Client: The binder covers a helical face and a neighbouring strand of a bacterial DNA-binding protein.

The target sequence is: MNQEVLDNLQLAERWKLIGTQTAIAKRFQRLRALPKSNPRHLKAFKIGNQARYRLLDIMEYEDRNAQRSRRTIGSNQASR

The starting antibody Fv is: VH: QVQLVESGGGVVQPGGSLRLSCAASGFTFSSSWMHWVRQVPGKGLEWVAIILTGIGKTYYADSVQGRFTISRDNSKKTLFLRMNSLRAEDTAVYYCAKFDRNKEGFDYWGQGTLVTVSS VL: DIQMTQSPSTLSASVGDRVTITCRASQGINIYLAWYQQKPGKAPKLLIYKSSNLYSGVPSRFSGSGSGTEFTLTITSLQPEDFATYYCQQVLYGFTFGQGTKVEIK

Modelled complex:
Amino acid sequence: MNQEVLDNLQLAERWKLIGTQTAIAKRFQRLRALPKSNPRHLKAFKIGNQARYRLLDIMEYEDRNAQRSRRTIGSNQASR
Amino acid sequence: QVQLVESGGGVVQPGGSLRLSCAASGFTFSSSWMHWVRQVPGKGLEWVAIILTGIGKTYYADSVQGRFTISRDNSKKTLFLRMNSLRAEDTAVYYCAKFDRNKEGFDYWGQGTLVTVSS
Amino acid sequence: DIQMTQSPSTLSASVGDRVTITCRASQGINIYLAWYQQKPGKAPKLLIYKSSNLYSGVPSRFSGSGSGTEFTLTITSLQPEDFATYYCQQVLYGFTFGQGTKVEIK
């Protein structure tokens, strides 16, 4: 099993977000800044000054938030 | 005091099936990533499968994909591994393990249950 | 898949020796590496997480270092109870163990 690491653009494409690259990056920054106890907290790590996302952490985020209006984005992705 | 206890191991013929169980206590089972890891006697460790939280998405090692199914029952705090189409190379001690997402390591392991696949 | 290679495969040492075990990843894994100790007939125990952090209850003679592709586990004064097999594991791109290093007491 190979796990990918996503950048902001790849995560935006996975979630089918609409907006400028800058607006999407600010949206993800706000999610990363949430307390770890908040279910919408977006877990990330850094390469240099750039945020990166492990696929397993994104899938856990999607599972945790599956009952919300954003479920369609998560449910359209392959399980694995 | 975290405890993981595996059961259900035994001797089975090639092509047979077994279901392993792992009883968990001493931690919040429903919010933990749970895994199976196996070890051929006298050999190294091989990761087998993971089940996540939420709706419980699963991933498998290539060696067991399509033959093994990991599942969980959060109300009973029990992890399962259903093994079908067993092969001689599946002979191993099977460990239930808890992954700590903050430390990024397997902080608790059961003592294992032996599965022997032989004719 | 990512490969994790440990060296040496077997190491013989005396009580009191400084022991170093190396783990190499086939691609960069940042600091997402754990070390485990396993004694015969027992489950593995977590020693080090995120390359260099000592897990609770682990003696301070154990230490870890490295990032990227090269990592080391060091035991600064080998004790009789440290006879065991040691495994590294990457946890960034899945969950891949090294093949193990058996430490034998002379």

What does that surface offer?

Consultant: It has a hydrophobic patch at L56 and M59, bordered by acidic D57, E60, E62 and D63. Nearby are basic K43 and R54, and a strand carrying F45 and I47. Numbering is sequential along each chain, with binder residues marked VH or VL and unmarked ones belonging to the target. Every structure and outcome here is computed, and none is measured.

Client: The first trial makes VH T53L and VH K57R in CDR-H2. The threonine hydrogen-bonds to E60 through both backbone and side chain, and the lysine forms a salt bridge with E62. What is the impact on binding strength?

Consultant: Predicted binding strength increases, and this becomes the working design. The leucine keeps the backbone bond and rests against E60. The arginine pairs with E62 and D63 and lies along M59, though it also approaches positive R14. Its wider reach across the acidic residues may explain the gain, but neither mutation is tested alone.

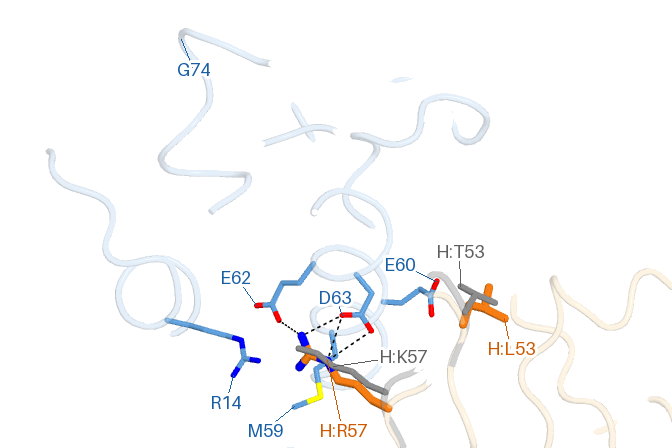
VH K57R and VH T53L are shown near target M59, E60, E62 and D63, with old side chains gray, new ones orange and target residues blue. The close-ups each come from a single predicted structure, whose polar contacts are dashed; the discussion ignores those that don't recur across predictions.

Client: In CDR-L3, VL Y93 touches V5 and VL F95 touches L56. Hypothetically, would VL Y93H with VL F95N leave this a worse binder or a better one?

Consultant: Much worse, by prediction. No reliable bound arrangement emerges, so the new contacts are unknown. A small polar asparagine plausibly covers L56 poorly, although the histidine may contribute.

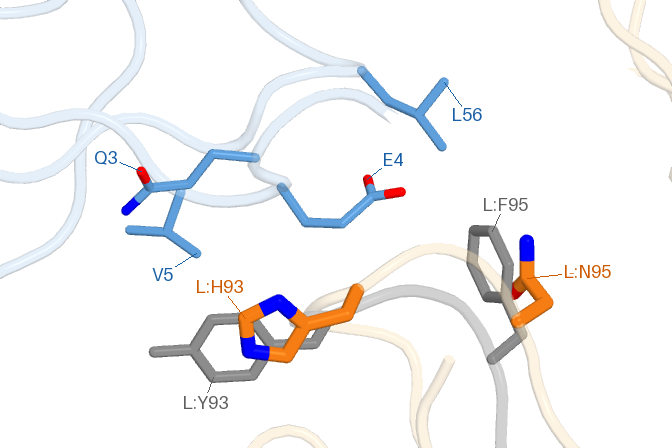
VL Y93H and VL F95N are shown with target Q3, E4, V5 and L56.

Client: VH L52 in CDR-H2 only grazes L56, M59 and E60, while VL Y93 sits against V5. If we introduced VH L52R and VL Y93T, should we expect improvement?

Consultant: No, expect a steep decline, with no dependable model of the complex. Arginine may fit badly beside the hydrophobic patch, and threonine offers V5 less surface than a ring does.

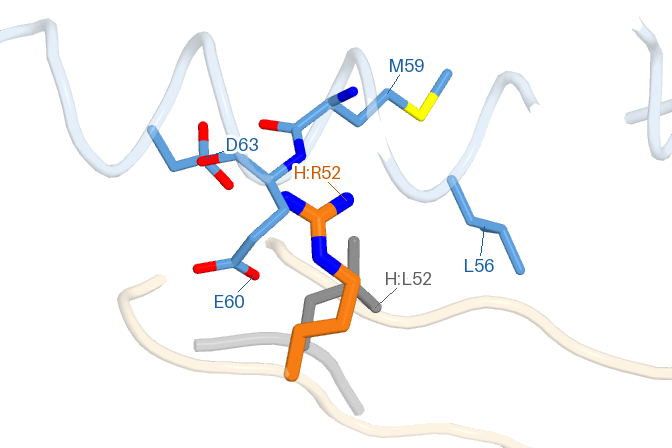
VH L52R is overlaid on the earlier design's pose, beside target L56, M59, E60 and D63.

Client: VH R101 in CDR-H3 pairs with D57, makes a backbone hydrogen bond to K43 and lies near positive R54. Will VH R101K, with VL Y93R at the V5 contact, let the binder engage more strongly?

Consultant: No, far less strongly in the prediction, which cannot place the binder with confidence. Lysine keeps the charge but lacks arginine's spread of hydrogen-bond donors. Equally, a charged replacement for the tyrosine may suit V5 poorly.

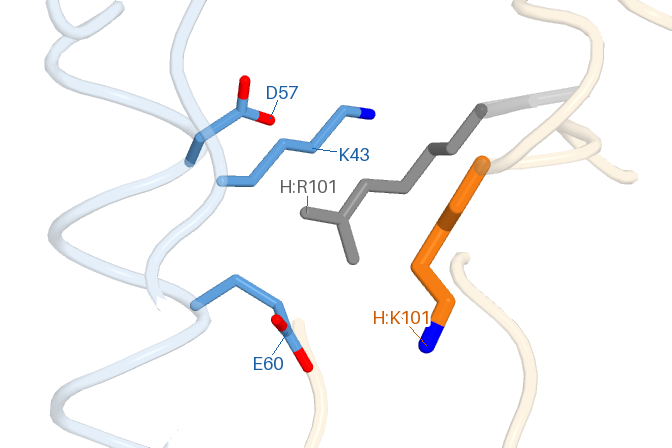
VH R101K is shown with target K43, D57 and E60.

Client: VH R57 meets M59, E62 and D63, and VH E104 in CDR-H3 forms salt bridges with K43 and R54. Would VH R57M plus VH E104D help or hurt?

Consultant: They are predicted to hurt badly, leaving the binding geometry uncertain. Methionine cannot form salt bridges, and the shorter aspartate may not reach its partners, so both charged regions could suffer.

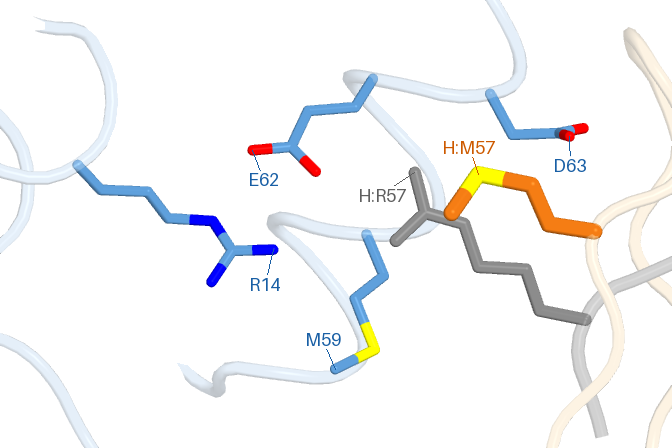
VH R57M is shown with target R14, M59, E62 and D63.

Client: VH L52 skims L56, M59 and E60, and VH L53 holds E60 through packing and a backbone bond. Quick check on VH L52M with VH L53S: gain, loss, or wash?

Consultant: A predicted loss. Serine may give up useful packing against E60, but there is no trustworthy pose to support that reading.

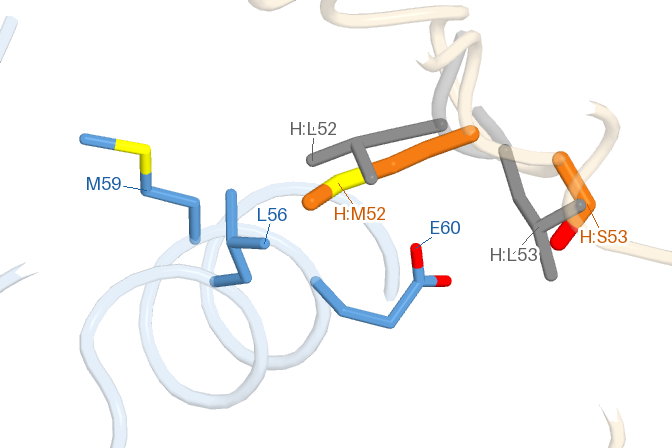
VH L52M and VH L53S are overlaid on the earlier design's pose, near target L56, M59 and E60.

Client: VH W33 in CDR-H1 lies against L56 and D57 and hydrogen-bonds to E60. VH I50 brushes L56, VL F95 presses on it, and VH R101 engages K43 and D57. How do VH W33R, VH I50N, VH R101I and VL F95L together affect binding?

Consultant: Computed binding strength decreases sharply, and no convincing complex forms. Removing aromatic cover around L56 along with the D57 salt bridge probably costs too much, though the blame cannot be divided.

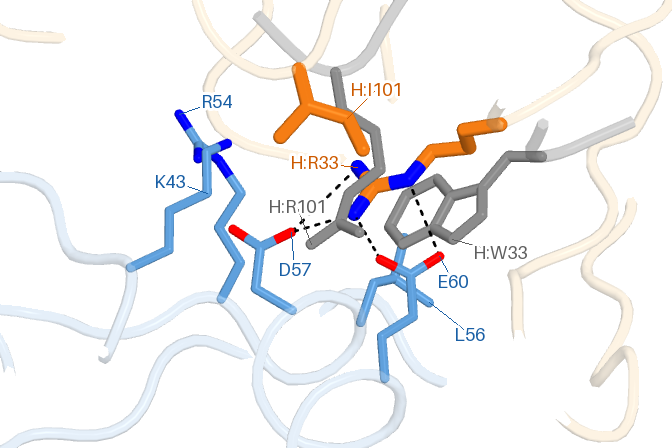
VH W33R and VH R101I are shown with target K43, R54, L56, D57 and E60.

Client: Suppose VH W33K replaces that tryptophan on L56, D57 and E60, and VL Y93M replaces the tyrosine on V5. Would the binder be worse at holding the target, or better?

Consultant: Worse, as modelled. The lysine forms a salt bridge with E60 but leaves L56 and D57, while the methionine touches E4 and V5. CDR-H2 gains contacts with D63 as VH L53 loses E60. The new charge pair apparently does not make up for the lost packing.

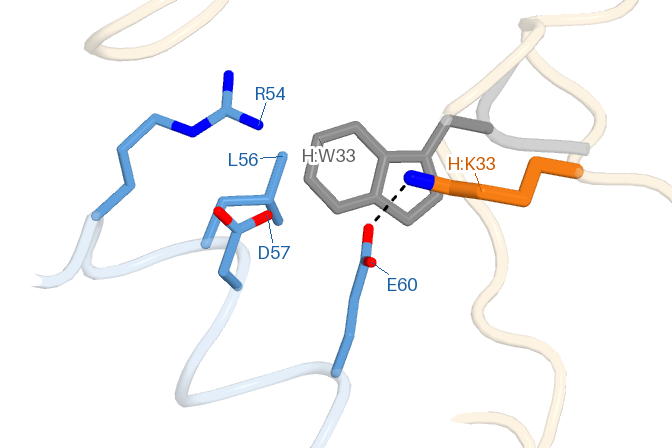
VH W33K is shown with target R54, L56, D57 and E60.

Client: VH I55 in CDR-H2 rests on D63, and VL V91 in CDR-L3 bonds to R54 through its backbone. Should we expect VH I55N with VL V91W to improve the binder?

Consultant: No, expect a large decline. The pose is unresolved, so I can only suggest that tryptophan crowds the area near R54, or that asparagine packs less well against D63.

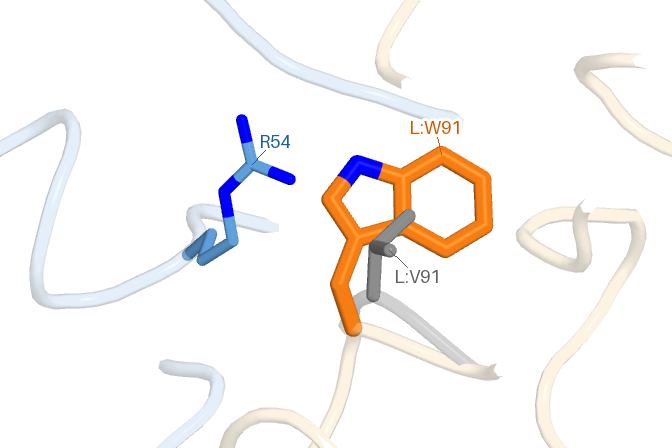
VL V91W is overlaid on the earlier design's pose, next to target R54.

Client: VH I55L changes that same D63 contact, and VL G28E changes a CDR-L1 glycine with no lasting target contact. Will the binder engage more strongly?

Consultant: Yes, more strongly by prediction, and both mutations enter the working design. The leucine stays on D63, the glutamate lies against I47, and VL Y32 gains a hydrogen bond to the K46 backbone. Better coverage of the strand is a plausible reason, though the leucine's shape may also matter.

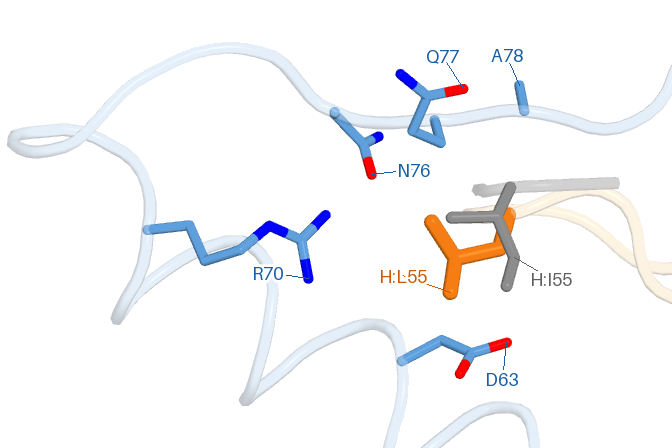
VH I55L is shown with target D63, R70, N76, Q77 and A78.

Client: VH N102 in CDR-H3 hardly reaches K36, while VL Y32 in CDR-L1 touches F45 and makes that K46 bond. Would VH N102Y with VL Y32F help or hurt?

Consultant: Hurt, according to the prediction. The new tyrosine lies against K36 and K43. The phenylalanine keeps F45 but has no hydroxyl for K46. VH W33 also loses R54 and D57, and VH E104 comes near the similarly charged D57. These costs seem to outweigh the added packing.

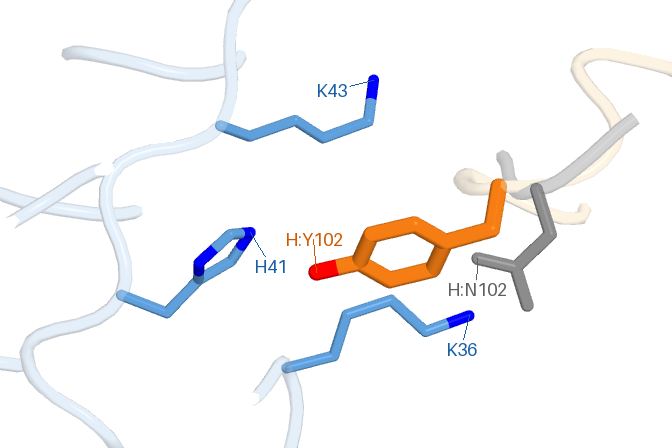
VH N102Y is shown with target K36, H41 and K43.

Client: VL Y32R replaces the same tyrosine at F45 and K46, and VL G94E replaces a CDR-L3 glycine that just brushes Q3. Gain, loss, or wash?

Consultant: A heavy predicted loss. The arginine still touches F45 but sits near K43 and R54, and the glutamate finds no stable partner. The binder shifts, parting VH W33 from D57 and VH E104 from F45. Repulsion from the basic patch is a likely contributor.

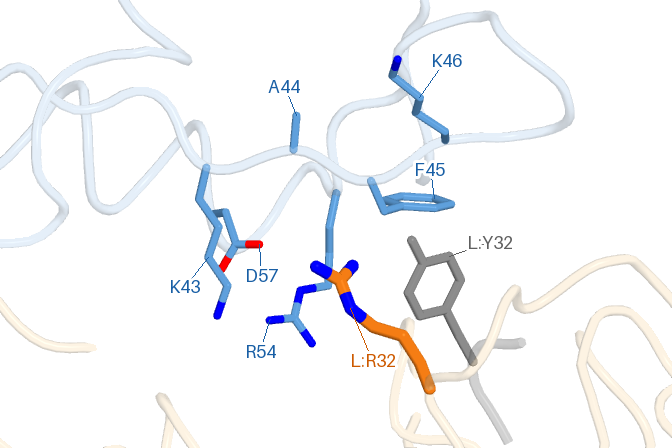
VL Y32R is shown with target K43, F45, K46 and R54.

Client: VH L55 contacts D63, and VL L92 in CDR-L3 nestles among V5, F45 and I47. What is the impact of VH L55G with VL L92Y?

Consultant: Expected binding strength falls greatly, without a credible bound structure. Glycine removes the side chain on D63 and may loosen the loop, while tyrosine may be too large for its hydrophobic niche.

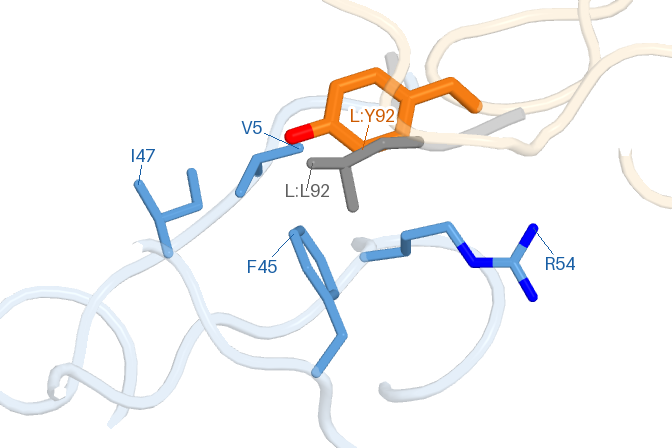
VL L92Y is shown with target V5, F45, I47 and R54.

Client: VH L52 still has only light contact with L56, M59 and E60, and VL E28 leans on I47. Hypothetically, would VH L52W with VL E28Y make this binder worse at gripping the target, or better?

Consultant: Far worse, as computed, and the binder's placement is uncertain. Light contact need not mean there is room for tryptophan. Every trial replacing VH L52 has declined, though always alongside another mutation.

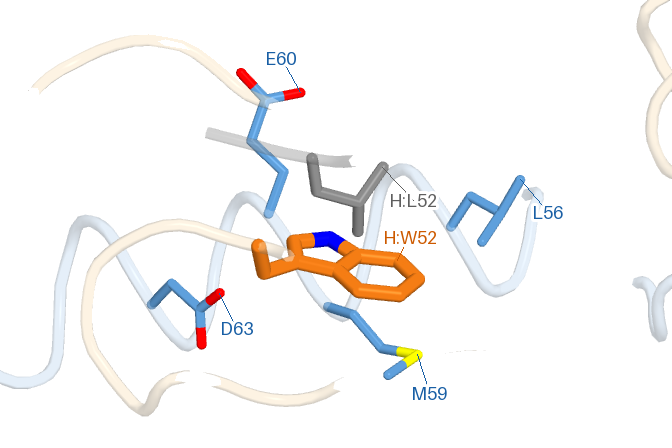
VH L52W is shown with target L56, M59, E60 and D63.

Client: VH L53 holds E60, VH G54 grazes E60 and Q67, VL V91 bonds to R54, and VL G94 skims Q3. If we introduced VH L53T, VH G54W, VL V91I and VL G94Y, should we expect improvement?

Consultant: Yes, improvement is expected, and all four join the working design. The restored threonine regains its side-chain bond to E60. The tryptophan covers D63 and R64 while its backbone bonds to E60. The isoleucine preserves the backbone bond to R54, and the tyrosine reaches E4 and L56, although VL L92 loses V5. Rings in place of glycines probably fill unused space, but no single mutation can be credited.

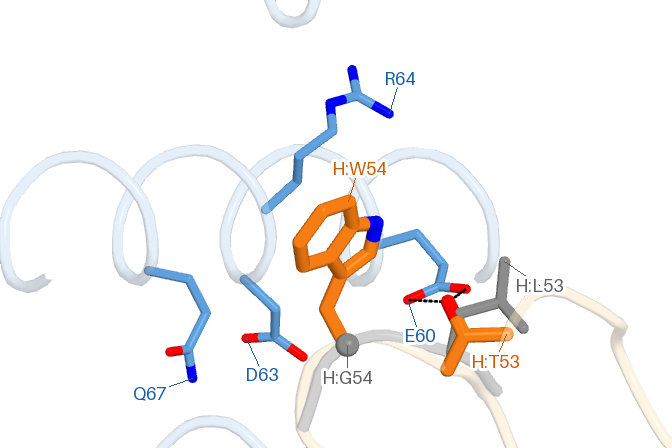
VH G54W and VH L53T are shown with target E60, D63, R64 and Q67.

Client: VH Y59 in CDR-H2 lies on L56 and M59, and VL I29 in CDR-L1 scarcely meets I47. Will VH Y59D with VL I29L give stronger engagement?

Consultant: Yes, stronger in the prediction, so this becomes the working design. The aspartate has no persistent target contact, and the leucine remains marginal at I47. VH I50 and VH L52 settle onto L56 and M59 respectively, while VL Y32 loses its K46 bond. Repacking may help, but the contacts do not clearly explain the gain.

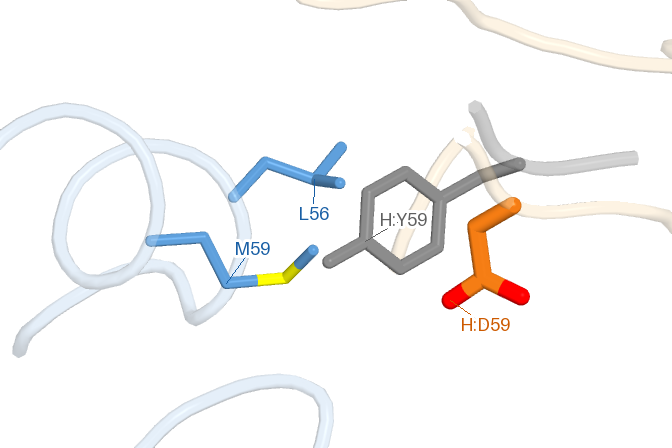
VH Y59D is shown with target L56 and M59.

Client: Which design is best overall?

Consultant: That one, which is predicted to be far better than the start and has a confidently modelled interface. It carries VH G54W, VH I55L, VH K57R and VH Y59D, with VL G28E, VL I29L, VL V91I and VL G94Y.

Its sequence is: VH: QVQLVESGGGVVQPGGSLRLSCAASGFTFSSSWMHWVRQVPGKGLEWVAIILTWLGRTDYADSVQGRFTISRDNSKKTLFLRMNSLRAEDTAVYYCAKFDRNKEGFDYWGQGTLVTVSS VL: DIQMTQSPSTLSASVGDRVTITCRASQELNIYLAWYQQKPGKAPKLLIYKSSNLYSGVPSRFSGSGSGTEFTLTITSLQPEDFATYYCQQILYYFTFGQGTKVEIK

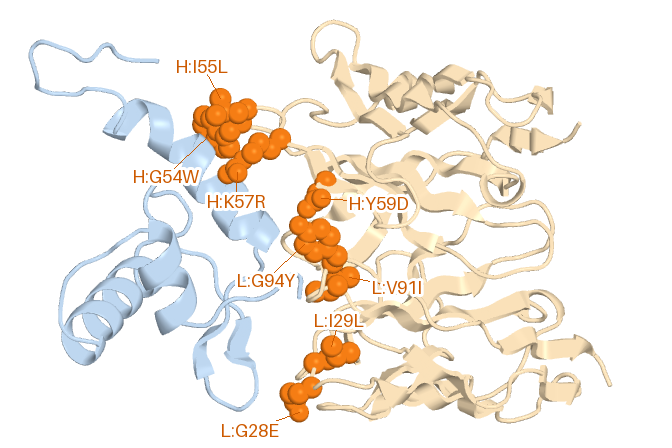
The whole final complex is shown with the target pale blue, the binder pale orange and side chains that differ from the start as orange spheres.

Client: What does this target want from a binder?

Consultant: The predictions favor hydrophobic cover over L56 and M59, from aromatic VH W33, VL Y94 and VL F95 and aliphatic VH I50 and VH L52. They also favor VL Y32 and VL L92 on F45 and I47, and VL Y93 on V5. Along the acidic helix, they favor hydrogen bonds to E60 from VH W33 and the CDR-H2 backbone, with bulky VH W54 and VH L55 against D63. The preferred charges are complementary, with VH R57 facing E62 and D63, VH R101 facing D57, and VH E104 facing K43 and R54.

Since the mutations come in groups, each positional rule is an inference. The predictions argue against stripping the rings from VH W33, VL Y93 or VL F95, putting positive charge at VL position 32, or forcing large rings into VH position 52 or VL positions 91 and 92. They also favor keeping the long arginine and glutamate side chains in the salt bridges, since even trials with charge-preserving swaps away from them fare badly.